Nanobody edits against a Dabb family protein

The target was a Dabb family protein from Desulfomicrobiaceae.

Target sequence: MIGHIVMWTLKPEVDGKSAAENAAVMKSMLDALPTAIDVIQDFHVSTRMMATNMEVEVLLFSTFATEEDLDAYQRHPEHQKCVDFIRSVVASRKFVDYHF

Starting nanobody, numbered sequentially rather than by an antibody scheme: EVQLVESGGGLVQPGGSLRLSCTASGMLPEDNVMGWYRQAPGNQRELAATITTGGYTIYADSVKGRFTISRDKNTVYLQMNSLKPEDTAVYYCHLLQPDRGFRVLKYWGQGTQVTVSS

Co-folded model of the target and the binder:
Amino acid sequence: MIGHIVMWTLKPEVDGKSAAENAAVMKSMLDALPTAIDVIQDFHVSTRMMATNMEVEVLLFSTFATEEDLDAYQRHPEHQKCVDFIRSVVASRKFVDYHF
Amino acid sequence: EVQLVESGGGLVQPGGSLRLSCTASGMLPEDNVMGWYRQAPGNQRELAATITTGGYTIYADSVKGRFTISRDKNTVYLQMNSLKPEDTAVYYCHLLQPDRGFRVLKYWGQGTQVTVSS
């Protein structure tokens, strides 16, 4: 089993949209991925941080059966569409991939 | 318990139009994903279109430009225009929502038949 956790901070504003507005768009796009990408097992996107010692505006928690499945997820065309948007609005990205 | 009720299937000539609807009832989280899969005889069920509560959509390449998905709260609609014989399938409404343990829960309707034949 593979866990994949990603944390993003966003630019304060892009093309007149705030970080909060872009975080909502990110969540909407990411939430659709399990309908198109069969290798996803657990999947949760949050924009509502309760407490953190980091500047985090969007959090993804996901799980996959194998490293091959994680790679298939990352290469999937629908995931790449999300990556294209995220790159336009992201200030920083941190991630952890782990075995469990 | 979540239930999905589909309607709008039928027989139509090539080039015709149909509109499918599906209403989800029961306890639904604020953020969910609804849409349509289809299954032709002898094939696996495939995604046709999906829409999030935030309005983001995904379409299969085979239906882009001809099908339009929309939603009003817990009712999802699929407008199918310029129908082709290849669109003949059972169309299943689906709902996708996270559970409390972050597992993705998938719910399916009973299916509605769409037949495109001259």

Every structure and binding outcome here was computed, not measured.

The first variant combined Y56H in the binder's CDR2 with R103K in CDR3. Y56 had rested on target S28, M29 and A32, and R103 had formed a salt bridge with target D42. Set against the starting design, this variant was predicted to be a much weaker binder, and it could not be placed reliably. Lysine kept the charge, so the smaller, more polar ring at 56 was the likelier cause, though the edits were not separated. The start remained the working design.

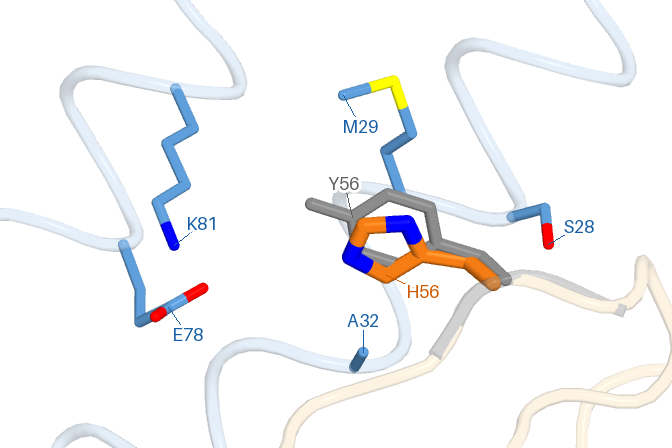
Y56H near target S28, M29 and A32, with the old side chain gray, the new one orange and target residues blue. These views use one predicted model apiece and draw its polar contacts as dashes; a bond that most other predictions lack is treated as absent in the text.

V104I lengthened a CDR3 side chain that lay against target P34 and F43. The prediction suggested essentially unchanged binding. I104 kept both contacts and reached target D42, but binder R103 lost its salt bridge to that residue. Gain and loss may have cancelled, and the edit was not kept.

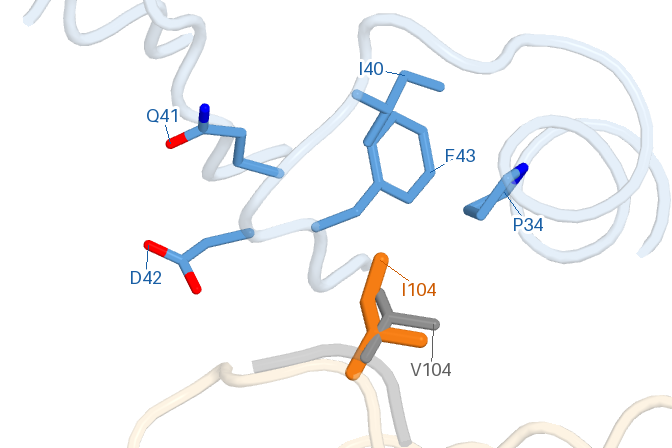
V104I with target P34, D42 and F43.

Next came P29F in CDR1, where the proline had no steady contact with the target. The predicted outcome for binding was a steep decline, with no dependable binding position. The contacts did not explain this, although proline restricts the backbone and may have shaped the loop.

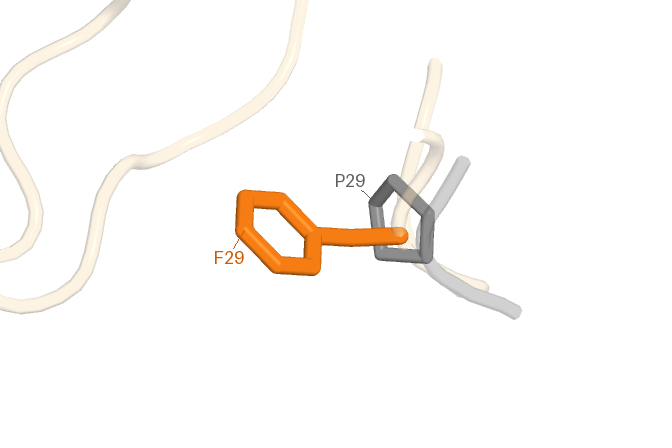
P29F, with no target residue close enough to be drawn.

R103H and V104I together altered the CDR3 residues that paired with target D42 and touched target P34 and F43. With both installed, the binder was expected to bind about as well as the working design. H103 hydrogen-bonded to D42, while I104 touched P34, D42 and F43 and made a backbone hydrogen bond with target Q41. The salt bridge therefore looked dispensable. Neither edit was kept.

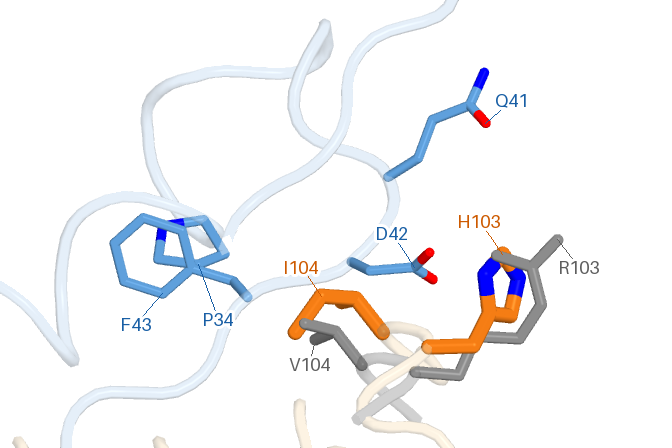
R103H and V104I with target P34, Q41, D42 and F43.

Y56N replaced the CDR2 tyrosine that covered target S28, M29 and A32. Against the working design, this variant was modelled as a far weaker binder, and its placement was uncertain. A short amide probably could not cover that stretch of helix as a broad aromatic ring did.

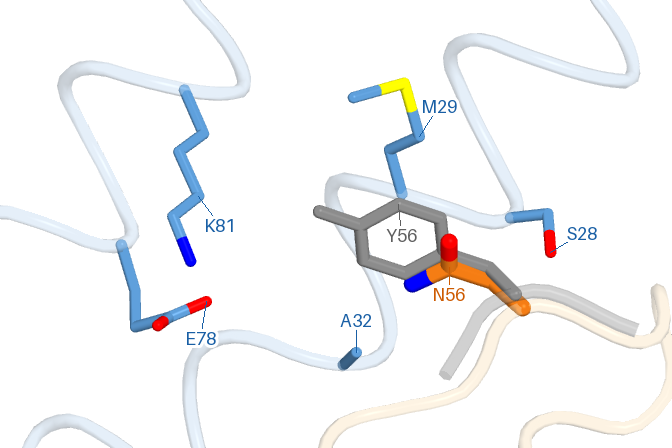
Y56N with target S28, M29 and A32.

P98I changed a CDR3 proline that only grazed target F43 and H44. The calculation suggested better binding. I98 settled against F43, binder V104 gained a backbone hydrogen bond with target Q41, and binder K106 formed a salt bridge with target D38. Binder V33, L47 and T50 lost contacts with target D31, A36 and T35, respectively. Closer hydrophobic contact with F43, perhaps helped by a freer backbone, seemed to outweigh those losses. This variant became the working design.

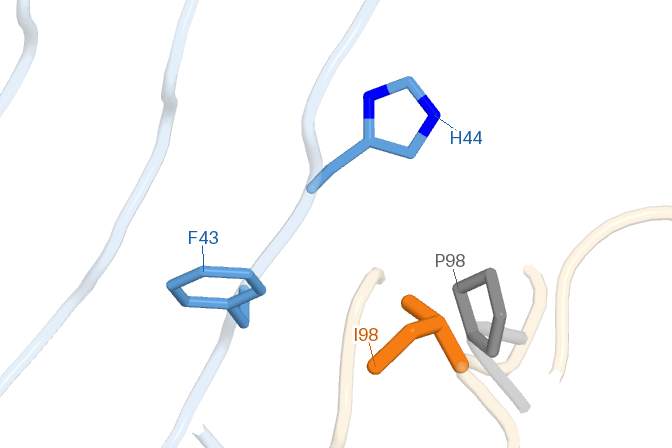
P98I with target F43 and H44.

Another change was made in CDR3: V104Y. The valine had touched target P34 and bonded through its backbone to target Q41. The predicted outcome was a decline in binding. Y104 met target P34, D42 and F43 and hydrogen-bonded to the F43 backbone, but binder I98 and F102 lost their contact and backbone bond with F43, and binder L96 left target T35. Despite some gains in CDR2, the large ring apparently displaced its CDR3 neighbours.

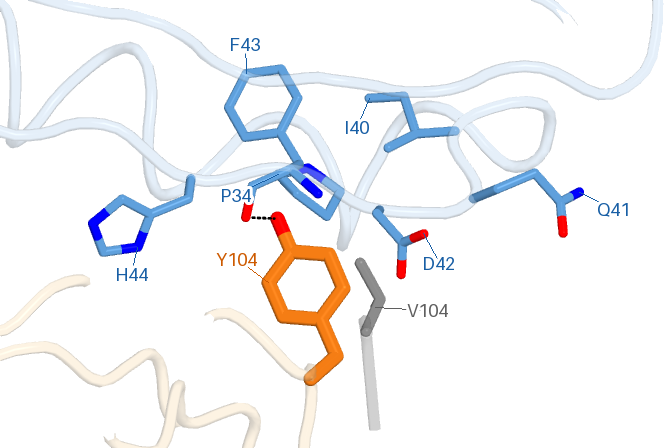
V104Y with target P34, Q41, D42 and F43.

T52N altered a CDR2 threonine that hydrogen-bonded to target S28 and sat against target D31 and A32. With asparagine installed, the binder was expected to be far inferior. N52 bonded to both the side chain and backbone of S28 but no longer lay against D31 or A32. Threonine's compact, branched shape probably mattered more than an extra hydrogen bond.

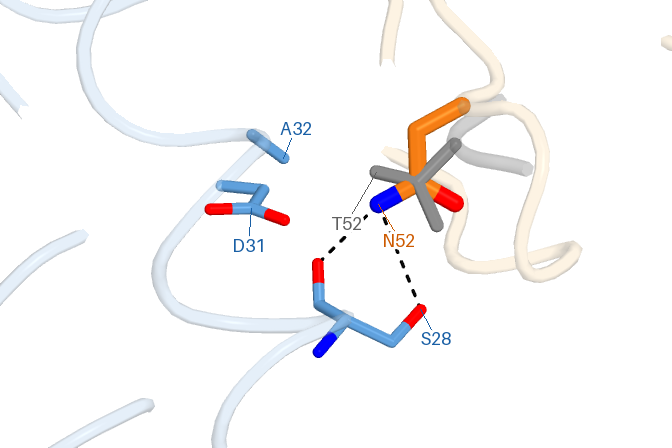
T52N with target S28, D31 and A32.

I58R in CDR2 was paired with L96H in CDR3. I58 had touched target A32 and E78, and L96 had rested on target P34 and T35. Compared with the working design, the variant was a much weaker binder in the prediction, with no reliable docking. Both edits put polar groups where hydrophobic side chains had fitted, and either could have been responsible.

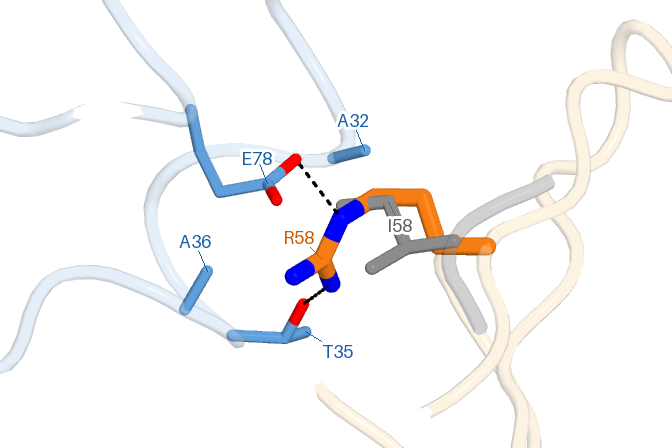
I58R with target A32, T35, A36 and E78.

Y56V replaced the tyrosine lying over target S28, M29 and A32, whose backbone also bonded to S28 in the working design. Modelling suggested much poorer binding and gave no trustworthy arrangement. Taken with the histidine and asparagine variants, this implied that the position needed tyrosine's size and flat face, and that hydrophobicity alone was insufficient.

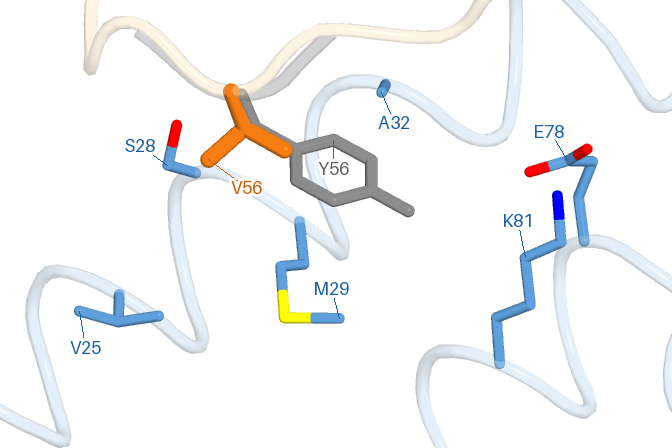
Y56V, laid onto the earlier design's pose, with target S28, M29 and A32.

Two changes were made in CDR3: F102W and R103M. F102 had made a backbone hydrogen bond with target F43 and nestled against target H44 and F61, while R103 by now only brushed target Q41 and D42. The predicted outcome was a sharp decline, and the complex was poorly defined. Tryptophan may have been too bulky for the site, but the methionine could not be ruled out.

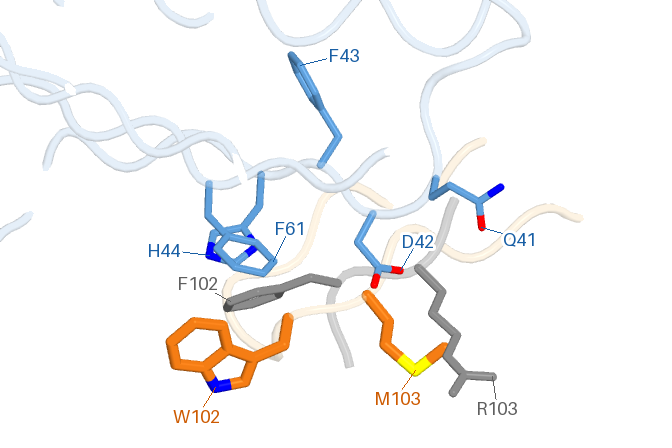
F102W and R103M with target D42, F43, H44 and F61.

L96N changed the CDR3 leucine resting on target P34 and T35. With this edit installed, the binder was expected to be inferior. N96 hydrogen-bonded to T35 but gave up the leucine's nonpolar contacts, and the binder's V104 bond to target Q41 and K106 salt bridge to target D38 also disappeared. One hydrogen bond seemed a poor exchange for covering the proline ring and threonine methyl group.

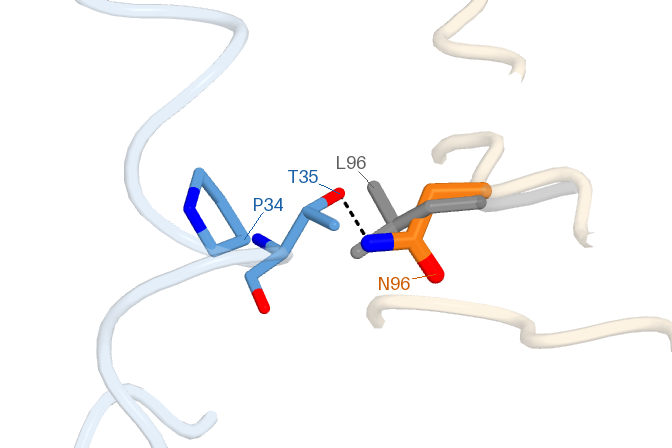
L96N with target P34 and T35.

G54S added a side chain at a CDR2 position that just skimmed target S28. Relative to the working design, this variant was computed to be a far weaker binder and found no clear position on the target. So light a contact did not explain the result. The turn may have needed a backbone shape that glycine adopts most easily.

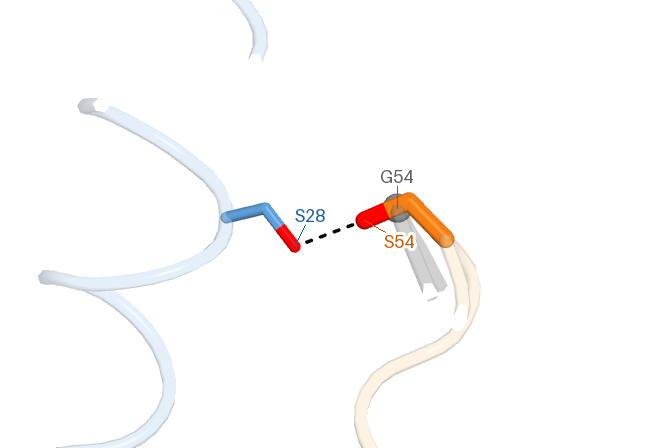
G54S with target S28.

V33H replaced a CDR1 valine that touched target T35. The prediction pointed to much poorer binding. H33 instead lay against target D31 and bonded to its backbone, while binder D31 lost its salt bridge with target K27 and binder T52 lost its hydrogen bond to target S28. The larger ring probably disturbed how both loops met the helix.

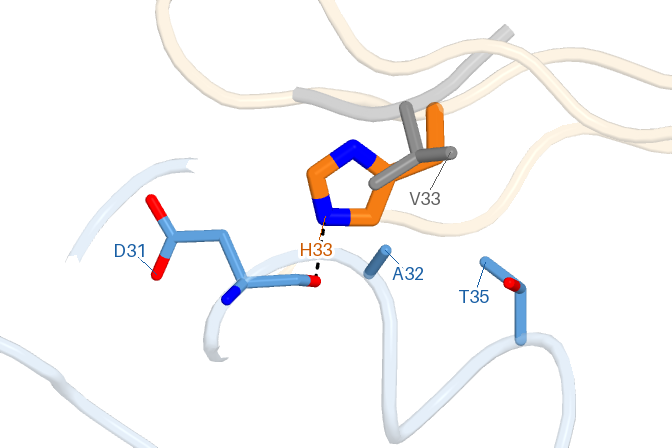
V33H with target D31, A32 and T35.

The binder next received D31E in CDR1 and R103N in CDR3. Its D31 had paired with target K27 while sitting near the like-charged target D31, and R103 had made only glancing contact with target Q41 and D42. The predicted outcome was a large decline, with no convincing bound position. A longer acid might have worsened the repulsion or misaligned the salt bridge, but its effect was not isolated.

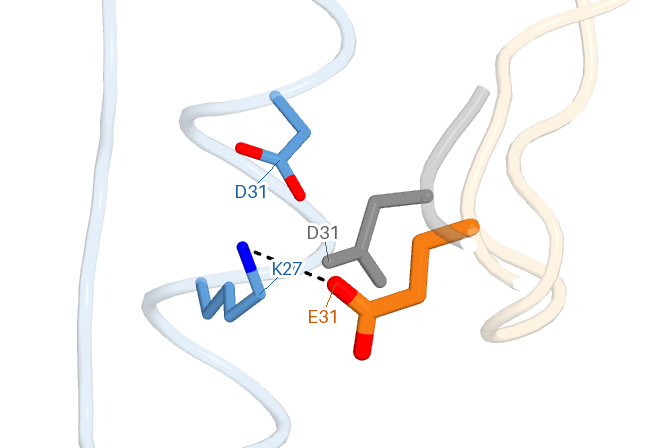
D31E with target K27 and D31.

N32F and V33T changed adjacent CDR1 residues. N32 had no steady target contact, and V33 had touched target T35. With both installed, the binder was expected to be superior. F32 still made no steady contact, and T33 only brushed target D31 and T35. However, binder E30 regained a salt bridge with target R48, and framework Y37 and CDR2 T50 closed against T35. The benefit seemed indirect, perhaps from a reseated loop, and could not be assigned to either edit. Both joined P98I in the working design.

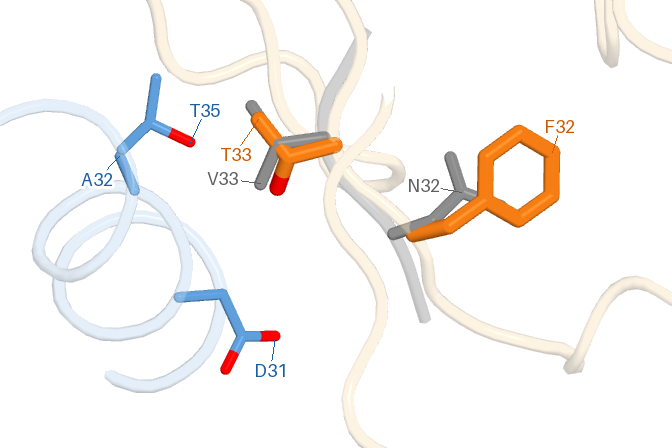
N32F and V33T with target D31, A32 and T35.

V104I was tried on this background, where the valine touched target P34 and made a backbone bond with target Q41. Set against the working design, the variant was predicted to be a stronger binder. I104 fitted against target P34, I40 and F43, although the Q41 bond and binder K106's salt bridge with target D38 were lost. The added carbon probably filled a hydrophobic patch without tyrosine's crowding. Since the same edit had been neutral earlier, its value apparently depended on the intervening edits. It was carried forward.

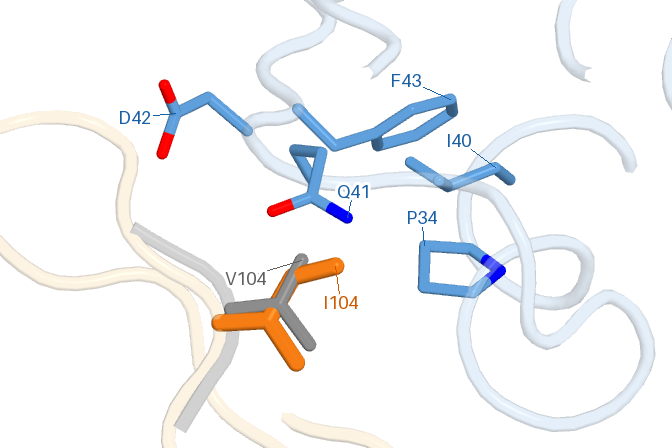
V104I with target P34, I40 and F43.

G55F placed a ring at a CDR2 position that had only slight contact with target S28. The calculation suggested unchanged binding. F55 likewise only grazed S28, and binder G54 gained a backbone hydrogen bond to that residue while binder T52 and Y56 each lost one. The ring seemed to find no useful surface, and the edit was not kept.

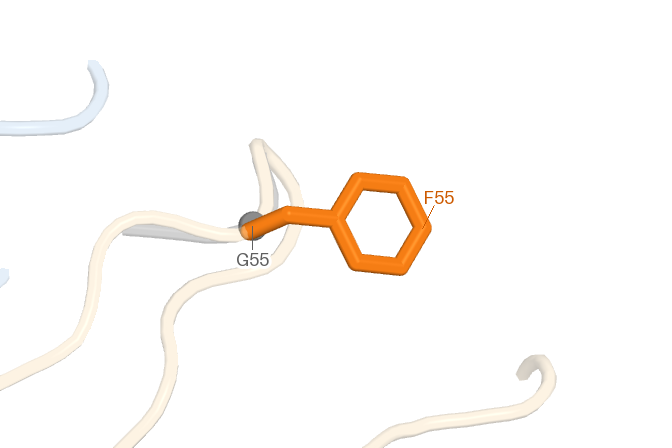
G55F, with no target residue close enough to be drawn.

A change was made to the CDR3 leucine covering target P34 and T35: L96K. The predicted outcome was a severe decline, and the binder could not be positioned with confidence. As with the asparagine and histidine variants, a polar group probably suited this largely nonpolar spot poorly, and a charge would be costly to bury.

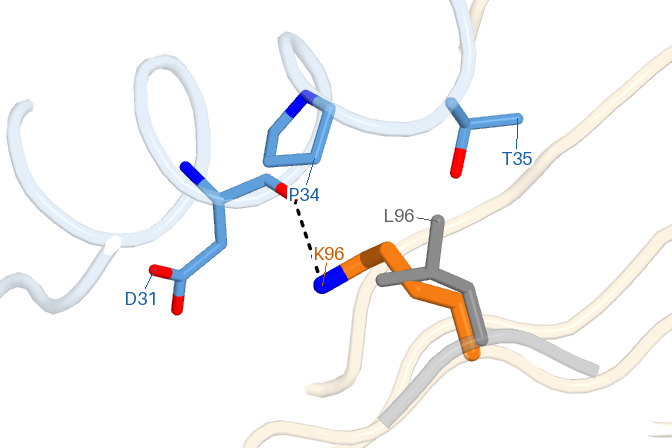
L96K with target D31, P34 and T35.

The best design carried N32F, V33T, P98I and V104I. It had a confidently modelled interface and was predicted to bind far better than the start.

Final sequence: EVQLVESGGGLVQPGGSLRLSCTASGMLPEDFTMGWYRQAPGNQRELAATITTGGYTIYADSVKGRFTISRDKNTVYLQMNSLKPEDTAVYYCHLLQIDRGFRILKYWGQGTQVTVSS

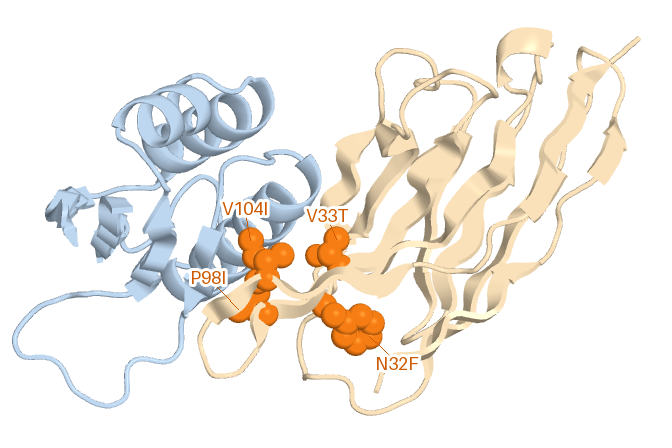
The final complex, with the target pale blue, the binder pale orange and side chains that differ from the start as orange spheres.

For this target, the predictions favored close, mostly nonpolar cover of the helical stretch from S28 to T35 and the strand around F43. On the helix, that meant a large aromatic at binder position 56 over target S28, M29 and A32, a compact threonine at 52 bonding to S28, and a leucine at 96 over target P34 and T35. Binder Y37, L47 and T50 also gathered around T35, and I58 met target A32 and E78. On the strand, they favored isoleucines at binder positions 98 and 104 against target F43, with F102 bonding to its backbone and lying against target H44 and F61. Binder E30 and D31 supplied acidic partners for target R48 and K27, whereas salt bridges to target D38 and D42 appeared optional.

The predictions also favored keeping binder P29 and G54, despite their scant contact, and taking F32 and T33 as a pair. They argued against shrinking binder position 56, putting a polar or charged side chain at 96, placing a bulky ring at 33 or 104, and trading a snug fit for an extra hydrogen bond.